DUF3558 domain-containing protein from Tessaracoccus antarcticus: a nanobody interface, replacement by replacement

Target, DUF3558 domain-containing protein, possibly one domain of it: MLAAFTLASCTMTGNGVLPSPSPPETPISSPVDPPSPSAGEPTDDVFVPEDFDWGEFPPKSFENLKDLADPVFPETVLTYTLESSSPSSSLSIGSYVDPAAVATMQASVYSSPFIYKTIVEGLVGPEYHGRPVCGRPESSPEQVTCVMIGQLGVLSVVTPAPLPIEDVATFTEAIYDLL

Starting design, a nanobody, with both chains numbered sequentially from the first residue shown: EVQLLESGGGLVQAGDSLRLSCAASGRTLSIVNMGWFRQAPGKEREFVAAIIWSVGVAYYADSVKGRFTISRDNAKNTVYLQMNSLKPEDTAIYYCAAALEFREDEYESEDGADYWGQGTQVTVSS

Backbone model:
């Protein structure tokens, strides 16, 4: 059914976990010291596999990704203020309002990076707007949806009322950098 | 605890349409995606369609693309499956399912669903 998604991605990382292979292995890259990630610095190993079939609109970059594991929604993003949040282990939601513009943004953080491809493939008119991919769900064509991938999750931002795509993309990048 | 209640099944002729509904109740805030599976007699349950709840994005099995449409009503915590151009091969018990996690290998698998409805029969006669 989803052979492309079963994903060698989990097994492709396994060459460092497996018992000693019979044939010698050559590393693809020049290895540096195998540091424990302890300094808060992003690791050189990307959890999200770049060689996974991400479809027509892969993440814009796999460098410097936020992990998105336990999001803490900032109180302020641009002109928006956090109105409510619903933390969860699998899906955390923050609702933002700009009372001057009478506008709302809903930020959702999913605990799976692979939901990115499923969301993007369901958008009509997907385009890069900076780092995010933005488009409109076929079932809710009045809504703008923007998505950005993280190491361990996905940020999506949806507006229930029509707003320019660029405003949603700008909000998406701003909240991503604060998470 | 989430409860799922399907409705809308029935007996129709080939080429007809039916609309299924599935209302979710209980602790629905944690639902990541929600959708439909079906099981024909003597066959394994197979994925039909689902919607990722918070973004409203739908995805479908290849066998139903273009004929079936899934949609949602957030206010009623309800998903709908509009089934058009029905064929005898669509005869099955249709089960609503909800998932609390999106797992890359299981989002079209029954193993990825956390809650199930009791099912509603759809019969398409030629």
């Amino acid at each position: 059914m989803l052979a492309a998604f079963t994903l060698a991605s989990c097994t492709m990382t396994g060459n460092g976990v497996l018992p000693s292979p019979s044939p010698p292995e050559t590393p693809i890259s020049s290895p540096v010291d195998p540091p424990s990630p302890s300094a808060g610095e992003p690791t050189d190993d990307v959890f999200v596999p770049e060689d996974f079939d991400w479809g027509e609109f892969p993440p814009k970059s796999f460098e410097n990704l936020k992990d998105l594991a336990d999001p803490v929604f900032p109180e302020t993003v641009l002109t928006y203020t956090l109105e409510s949040s619903s933390p969860s282990s699998s899906l955390s939601i923050g609702s933002y309002v700009d009372p001057a513009a009478v506008a709302t943004m809903q930020a959702s953080v999913y605990s799976s990076p692979f939901i990115y491809k499923t969301i993007v493939e369901g958008l009509v008119g997907p385009e890069y707007h900076g780092r995010p991919v933005c488009g409109r769900p076929e079932s809710s064509p009045e809504q703008v949806t923007c998505v950005m991938i993280g190491q361990l999750g996905v940020l999506s931002v949806v507006t229930p009322a029509p707003l320019p795509i660029e405003d949603v993309a700008t909000f998406t990048e701003a909240i991503y950098d604060l998470l | 605890e989430v409860q799922l209640l399907e409705s809308g099944g029935g007996l129709v002729q080939a080429g007809d349409s039916l609309r299924l509904s599935c209302a979710a109740s209980g602790r629905t805030l944690s639902i990541v995606n929600m959708g439909w599976f079906r099981q024909a007699p003597g066959k394994e349950r197979e994925f039909v369609a689902a919607i990722i709840w918070s973004v409203g994005v739908a995805y479908y099995a290849d066998s139903v693309k273009g004929r079936f449409t899934i949609s949602r009503d957030n206010a009623k915590n309800t998903v709908y499956l509009q089934m058009n151009s029905l064929k005898p091969e669509d005869t099955a018990i249709y089960y609503c399912a909800a998932a609390l996690e999106f797992r890359e290998d299981e989002y079209e698998s029954e193993d990825g669903a956390d809650y199930w409805g009791q099912g509603t029969q759809v019969t398409v006669s030629s």

Everything that follows is computed, not measured: the structures are predicted, and a structure prediction model's judgment of the interface, not an assay, decides whether a design counts as better or worse.

1. The first design carries F102Y, in CDR3 of the binder. My read on F102Y: probably a loss in predicted affinity. In the starting design, the F102 ring lies against target residues F114, I115 and T118, while its backbone hydrogen-bonds to target S112. Y102 keeps the ring contacts and adds a hydrogen bond to T118, but the backbone bond to S112 disappears as the pose shifts. A likely reason is that the new polar contact does not repay the lost one. The starting design remains the incumbent.

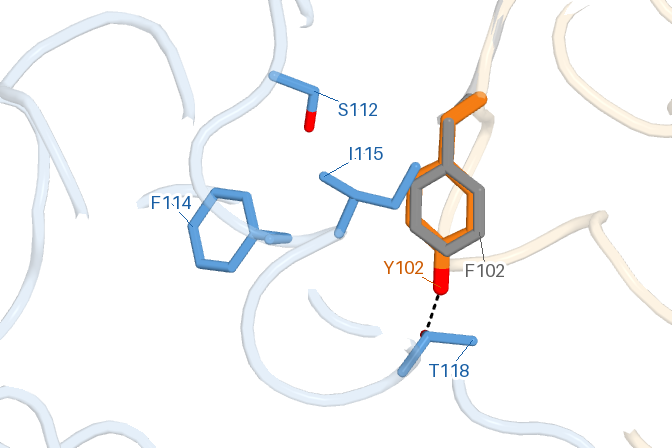
F102Y in close-up, with the old side chain in gray, the new one in orange and target residues S112, F114, I115 and T118 in blue. The close-ups each come from a single predicted structure, whose polar contacts are dashed; a bond that most other predictions lack is treated as absent in the text.

2. The next design makes one replacement two positions along CDR3, E104Y. Annotation for E104Y: predicted to be affinity-neutral. The glutamate rests against target F114, and so does the tyrosine, in a slightly shifted pose. Exchanging a charged side chain for an aromatic one might be expected to help beside a phenylalanine, yet the contacts hardly change, which fits the flat result. The incumbent stays as it was.

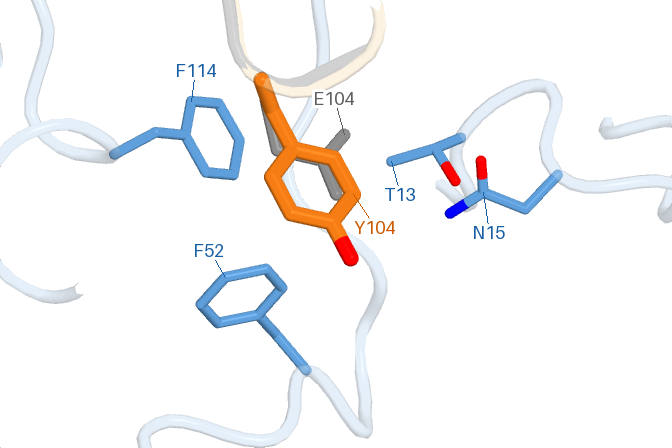
E104Y in close-up, the old binder laid onto the new pose, with target residues T13, N15, F52 and F114.

3. The same binder position now receives a small polar residue, E104S. Once E104S is made, the binder is predicted to grip the target more loosely than the incumbent does. E104 lies against target F114; S104 only grazes it. The neighboring F102 also loses its backbone hydrogen bond to target S112. Serine is probably too short to cover the phenylalanine as the longer glutamate does. The replacement is not carried forward.

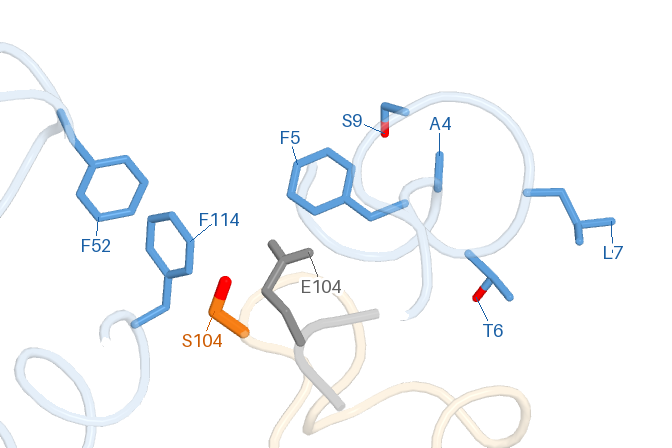
E104S in close-up, with nearby target residues including F5, T6, F52 and F114.

4. This design combines V32Y in CDR1 with E101W in CDR3. Mutant: V32Y + E101W; predicted classification: affinity-reducing, by a large margin. In the incumbent, V32 nestles against target L91 and Y110, and E101 lightly touches target S90. With both replacements the model no longer places the binder reliably, so no new contacts can be read. Two bulky rings may be too large for the space that valine and glutamate occupy, but the pair was tried together and neither can be blamed alone. The incumbent is unchanged.

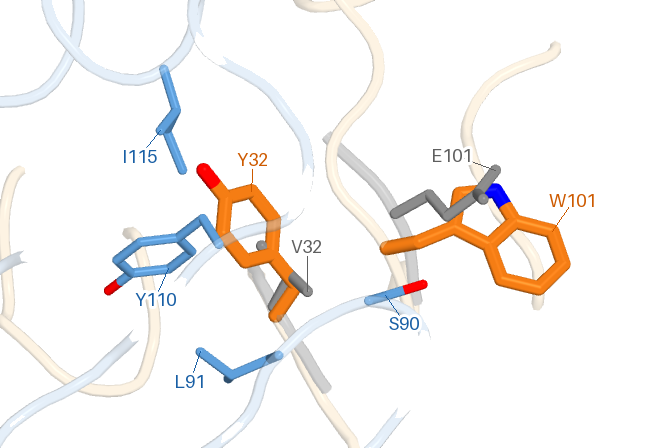
V32Y and E101W in close-up, the variant laid onto the earlier design's pose, with target residues S90, L91, Y110 and I115.

5. Position 104 of the binder is revisited with an aliphatic residue, E104L. After E104L, the binder is predicted to bind less tightly than the incumbent. The side chain leaves target F114 and settles on target S112 instead. The loop around it rearranges: D105 gains contact with target F5 and a backbone bond to T6, and the backbone of F102 gains a bond to S90. Meanwhile L100 loses its own backbone bond to S90, S54 loses its hydrogen bond to S108, and V32 comes away from Y110. A greasy leucine beside a polar serine is a poor match, which may contribute. The incumbent holds.

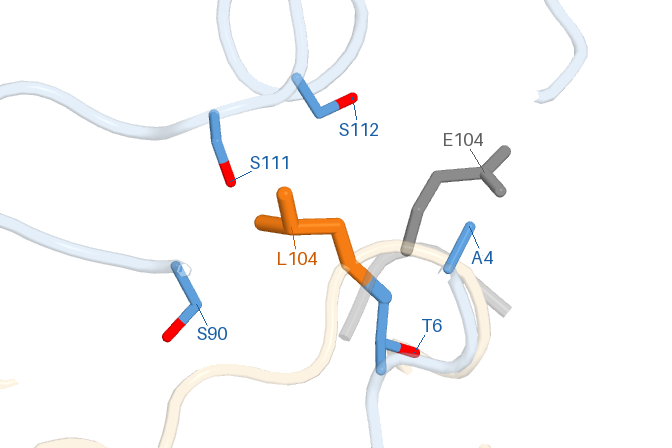
E104L in close-up, the old binder laid onto the new pose, with target residues A4, T6, S90, S111 and S112.

6. Attention moves to CDR2 with V57N. Basically, V57N pushes predicted binding downward, and a long way. V57 sits against target I119, G122 and P137, a largely nonpolar patch. N57 keeps G122 and hydrogen-bonds to the backbone of I119, but its packing against I119 and P137 is gone. Nearby, Y59 gains a hydrogen bond to the backbone of T118 and contact with G122, and Y107 reaches T118. These additions do not rescue the design, probably because a polar amide suits this nonpolar patch less well than valine. The incumbent stays.

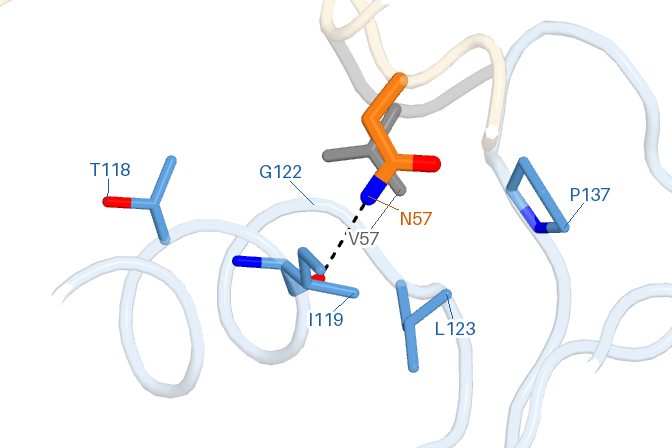
V57N in close-up, with target residues T118, I119, G122, L123 and P137.

7. Four replacements arrive together: S54I in CDR2, and F102Y, E104Y and D111K in CDR3. My read on S54I + F102Y + E104Y + D111K: probably a gain in predicted affinity. S54 hydrogen-bonds to target S108 and Y110; I54 gives up those bonds and lies against L91 and I93 instead, a match of nonpolar with nonpolar. Y102 hydrogen-bonds to T118 and now covers S112 as well as F114, I115 and T118. Y104 reaches F52 in addition to F114. Residue 111 has no steady contact before or after. Since F102Y alone was predicted to be worse and E104Y alone neutral, the gain seems to need S54I, D111K or the combination, and which one remains open. All four are carried forward in the new incumbent.

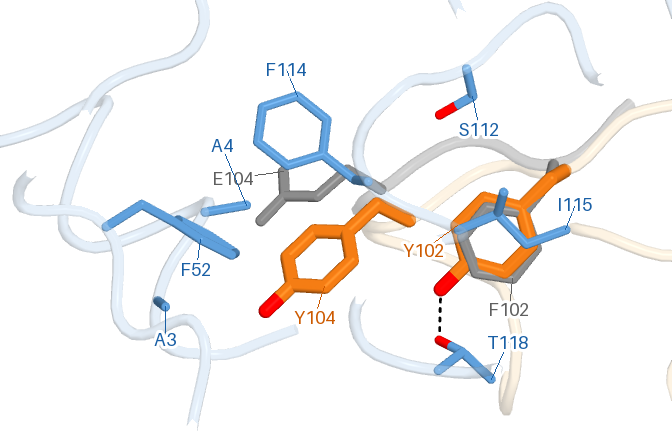
F102Y and E104Y in close-up, with target residues including F52, S112, F114, I115 and T118.

8. On that background, a single replacement is made in CDR2, V55Q. Annotation for V55Q: predicted to be affinity-enhancing. V55 touches target I119, T145 and V158. Q55 keeps all three, extends to Y110 and S156, and hydrogen-bonds to both of these. I52 loses its contact with Y110 and V57 its contact with I119, so the gain has a cost. The likely advantage is that glutamine is long enough to keep the nonpolar contacts while its polar end answers polar groups on the target. V55Q joins the incumbent.

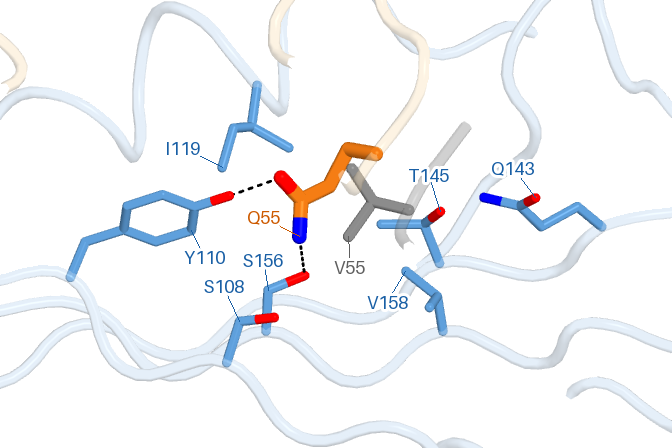
V55Q in close-up, with target residues including Y110, I119, T145, S156 and V158.

9. Two CDR3 positions are changed next, R103N and E110Y. Once R103N + E110Y is made, the binder is predicted to grip the target about as tightly as the incumbent does. Neither R103 nor E110 has a steady contact with the target, and neither do N103 and Y110 of the new binder. The pose shifts, but with nothing gained or lost at these positions, a flat result is unsurprising. The incumbent is kept.

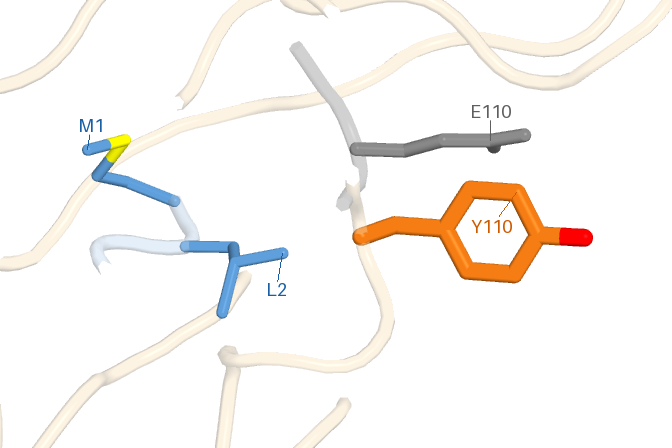
E110Y in close-up, with target residues M1 and L2.

10. Four replacements come at once: G56K in CDR2, with E101N, Y102N and E110F in CDR3. Mutant: G56K + E101N + Y102N + E110F; predicted classification: affinity-reducing, strongly so. In the incumbent, G56 grazes target P137 and S139, E101 lies against S90, and Y102 covers S112, F114, I115 and T118 while hydrogen-bonding to T118. The model finds no dependable placement for the new binder. Asparagine has no ring to cover that patch, so Y102N is a plausible contributor, though the four were never separated. The incumbent stands.

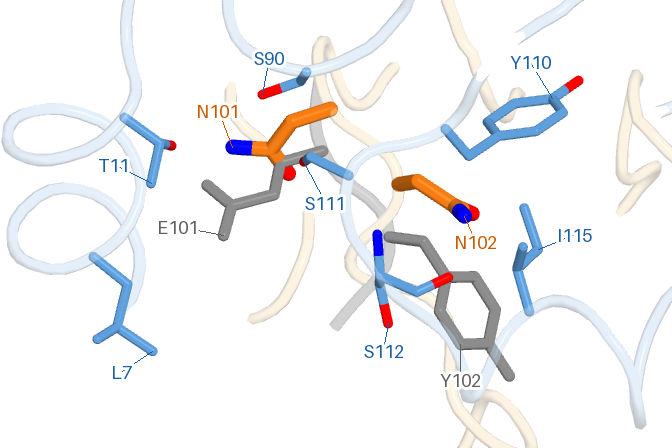
Y102N and E101N in close-up, the variant laid onto the earlier design's pose, with target residues including S90, Y110, S112 and I115.

11. This design pairs L29F in CDR1 with Y102F in CDR3. After L29F + Y102F, the binder is predicted to bind much as before. L29 only brushes target L91 and I93, and F29 only brushes I93. F102 gives up the hydrogen bond to T118 and the contact with S112, but its ring still covers F114, I115 and T118. The retained aromatic surface may be what keeps the prediction level, although a small effect of one replacement could hide one from the other. The incumbent, with Y102, remains.

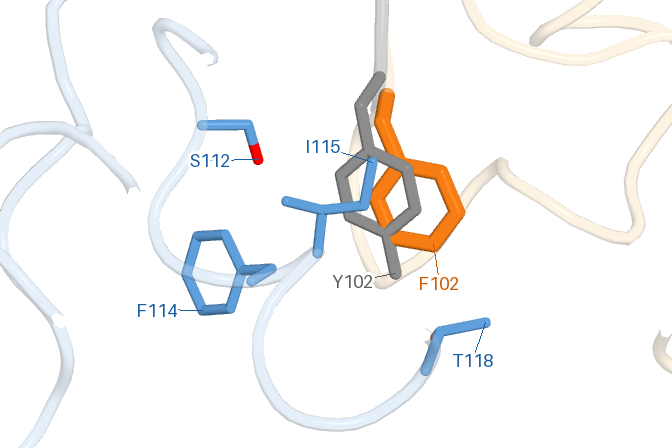
Y102F in close-up, the old binder laid onto the new pose, with target residues S112, F114, I115 and T118.

12. V57P in CDR2 is joined by Y104T in CDR3. Basically, V57P + Y104T pushes predicted binding downward, by a wide margin. V57 rests on target G122, and Y104 spans target F52 and F114. The binder can no longer be placed with confidence, so the contacts of P57 and T104 are unknown. Threonine lacks the aromatic ring that meets the two phenylalanines, and proline is rigid; either could matter, and the pair does not show which. Neither is kept.

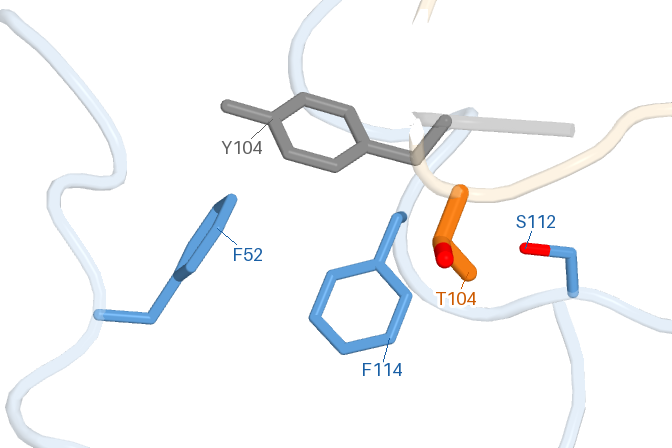
Y104T in close-up, the variant laid onto the earlier design's pose, with target residues F52, S112 and F114.

13. Four replacements follow: I54Y and Q55T in CDR2, R103V and G112M in CDR3. My read on I54Y + Q55T + R103V + G112M: probably a loss in predicted affinity, and a large one. The binder takes up a different pose. Y54 still meets target L91 and I93 but loses V158. T55 retains only Y110, losing both hydrogen bonds and the contacts with I119, T145, S156 and V158. V103 has no steady contact, and M112 merely grazes A4. Threonine is shorter than glutamine, a likely part of the loss, but the shares cannot be divided. The incumbent is untouched.

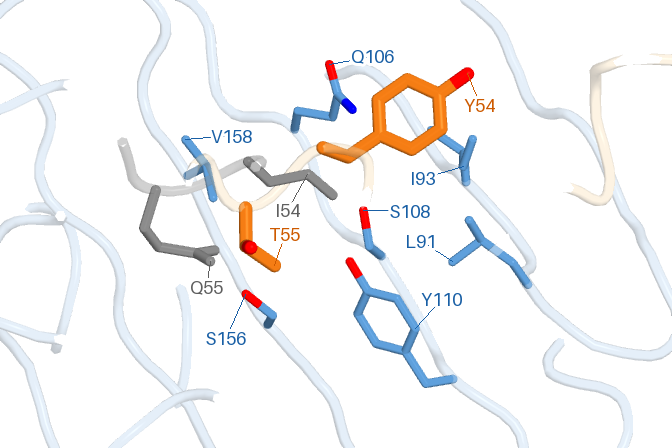
Q55T and I54Y in close-up, with target residues including L91, I93, Y110, S156 and V158.

14. Two CDR3 replacements come together, D105E and Y107R. Annotation for D105E + Y107R: predicted to be affinity-enhancing. Residue 105 has no steady contact with the target as aspartate or as glutamate, and R107 only skims target T118 where Y107 had no steady contact. Elsewhere, V57 regains its contact with I119 as the pose shifts. These changes are too slight to explain the gain, and the two replacements were not tested apart. Both enter the incumbent.

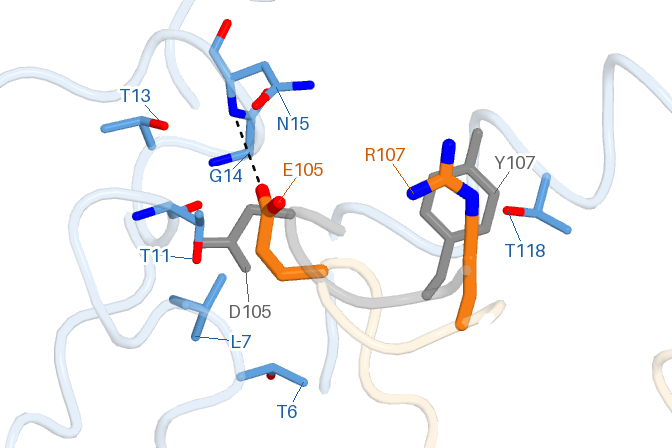
D105E and Y107R in close-up, with target residues including T6, T11, N15 and T118.

15. The next design has V57Q in CDR2, with E101T, Y102K and R107Y in CDR3. Once V57Q + E101T + Y102K + R107Y is made, the binder is predicted to grip the target far more loosely than the incumbent does. V57 lies against target I119, G122 and L123, and Y102 covers S112, I115 and T118 with a hydrogen bond to T118; E101 and R107 make only passing contact, with S90 and T118. No reliable placement survives the change. A charged lysine in place of an aromatic ring, and a polar glutamine in place of valine, are both plausible causes, but they cannot be told apart. The incumbent stays.

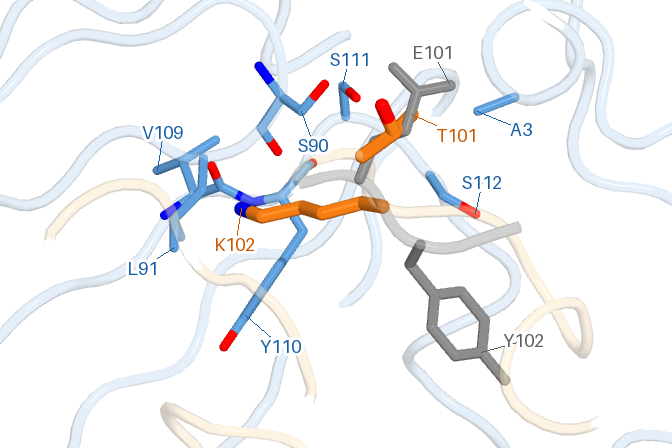
Y102K and E101T in close-up, the variant laid onto the earlier design's pose, with target residues including S90, L91, Y110 and S112.

The overall best is the design from the fourteenth paragraph, which differs from the start by S54I, V55Q, F102Y, E104Y, D105E, Y107R and D111K and is predicted to bind far better than it: EVQLLESGGGLVQAGDSLRLSCAASGRTLSIVNMGWFRQAPGKEREFVAAIIWIQGVAYYADSVKGRFTISRDNAKNTVYLQMNSLKPEDTAIYYCAAALEYRYEERESEKGADYWGQGTQVTVSS

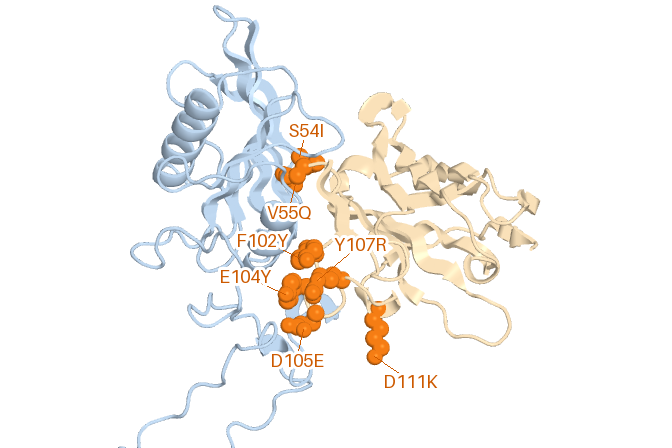
The whole final complex, with the target in pale blue, the binder in pale orange and the side chains that differ from the start as orange spheres.

What this target wants from a binder, as far as the predictions go, is a nonpolar and aromatic surface with a few well-placed polar groups. At binder position 57 they favor valine against I119, G122 and L123: asparagine alone is much worse, and proline and glutamine appear only in combinations that fail. Position 55 favors glutamine, long enough to touch I119, T145 and V158 and polar enough to bond with Y110 and S156. At 54, isoleucine suits L91, I93 and V158, though its benefit was never isolated.

Position 102 favors an aromatic ring over I115 and T118. Whether phenylalanine or tyrosine is preferred seems to depend on the rest of the design, while asparagine and lysine occur only in failing combinations. Position 104 should cover F114: glutamate and tyrosine are level in the starting design, serine and leucine are worse, and tyrosine also reaches F52 in the final one. V32, I52 and Y59 complete the contact surface; the last two were never varied, and V32 only once, in a pair. The predictions advise against shrinking or charging the side chains that cover the nonpolar patches, and suggest caution with bulky changes at 32 and 101. Positions 103 and 110 may be tolerant, since changing both together made no real difference, though other replacements there appear only in failing combinations.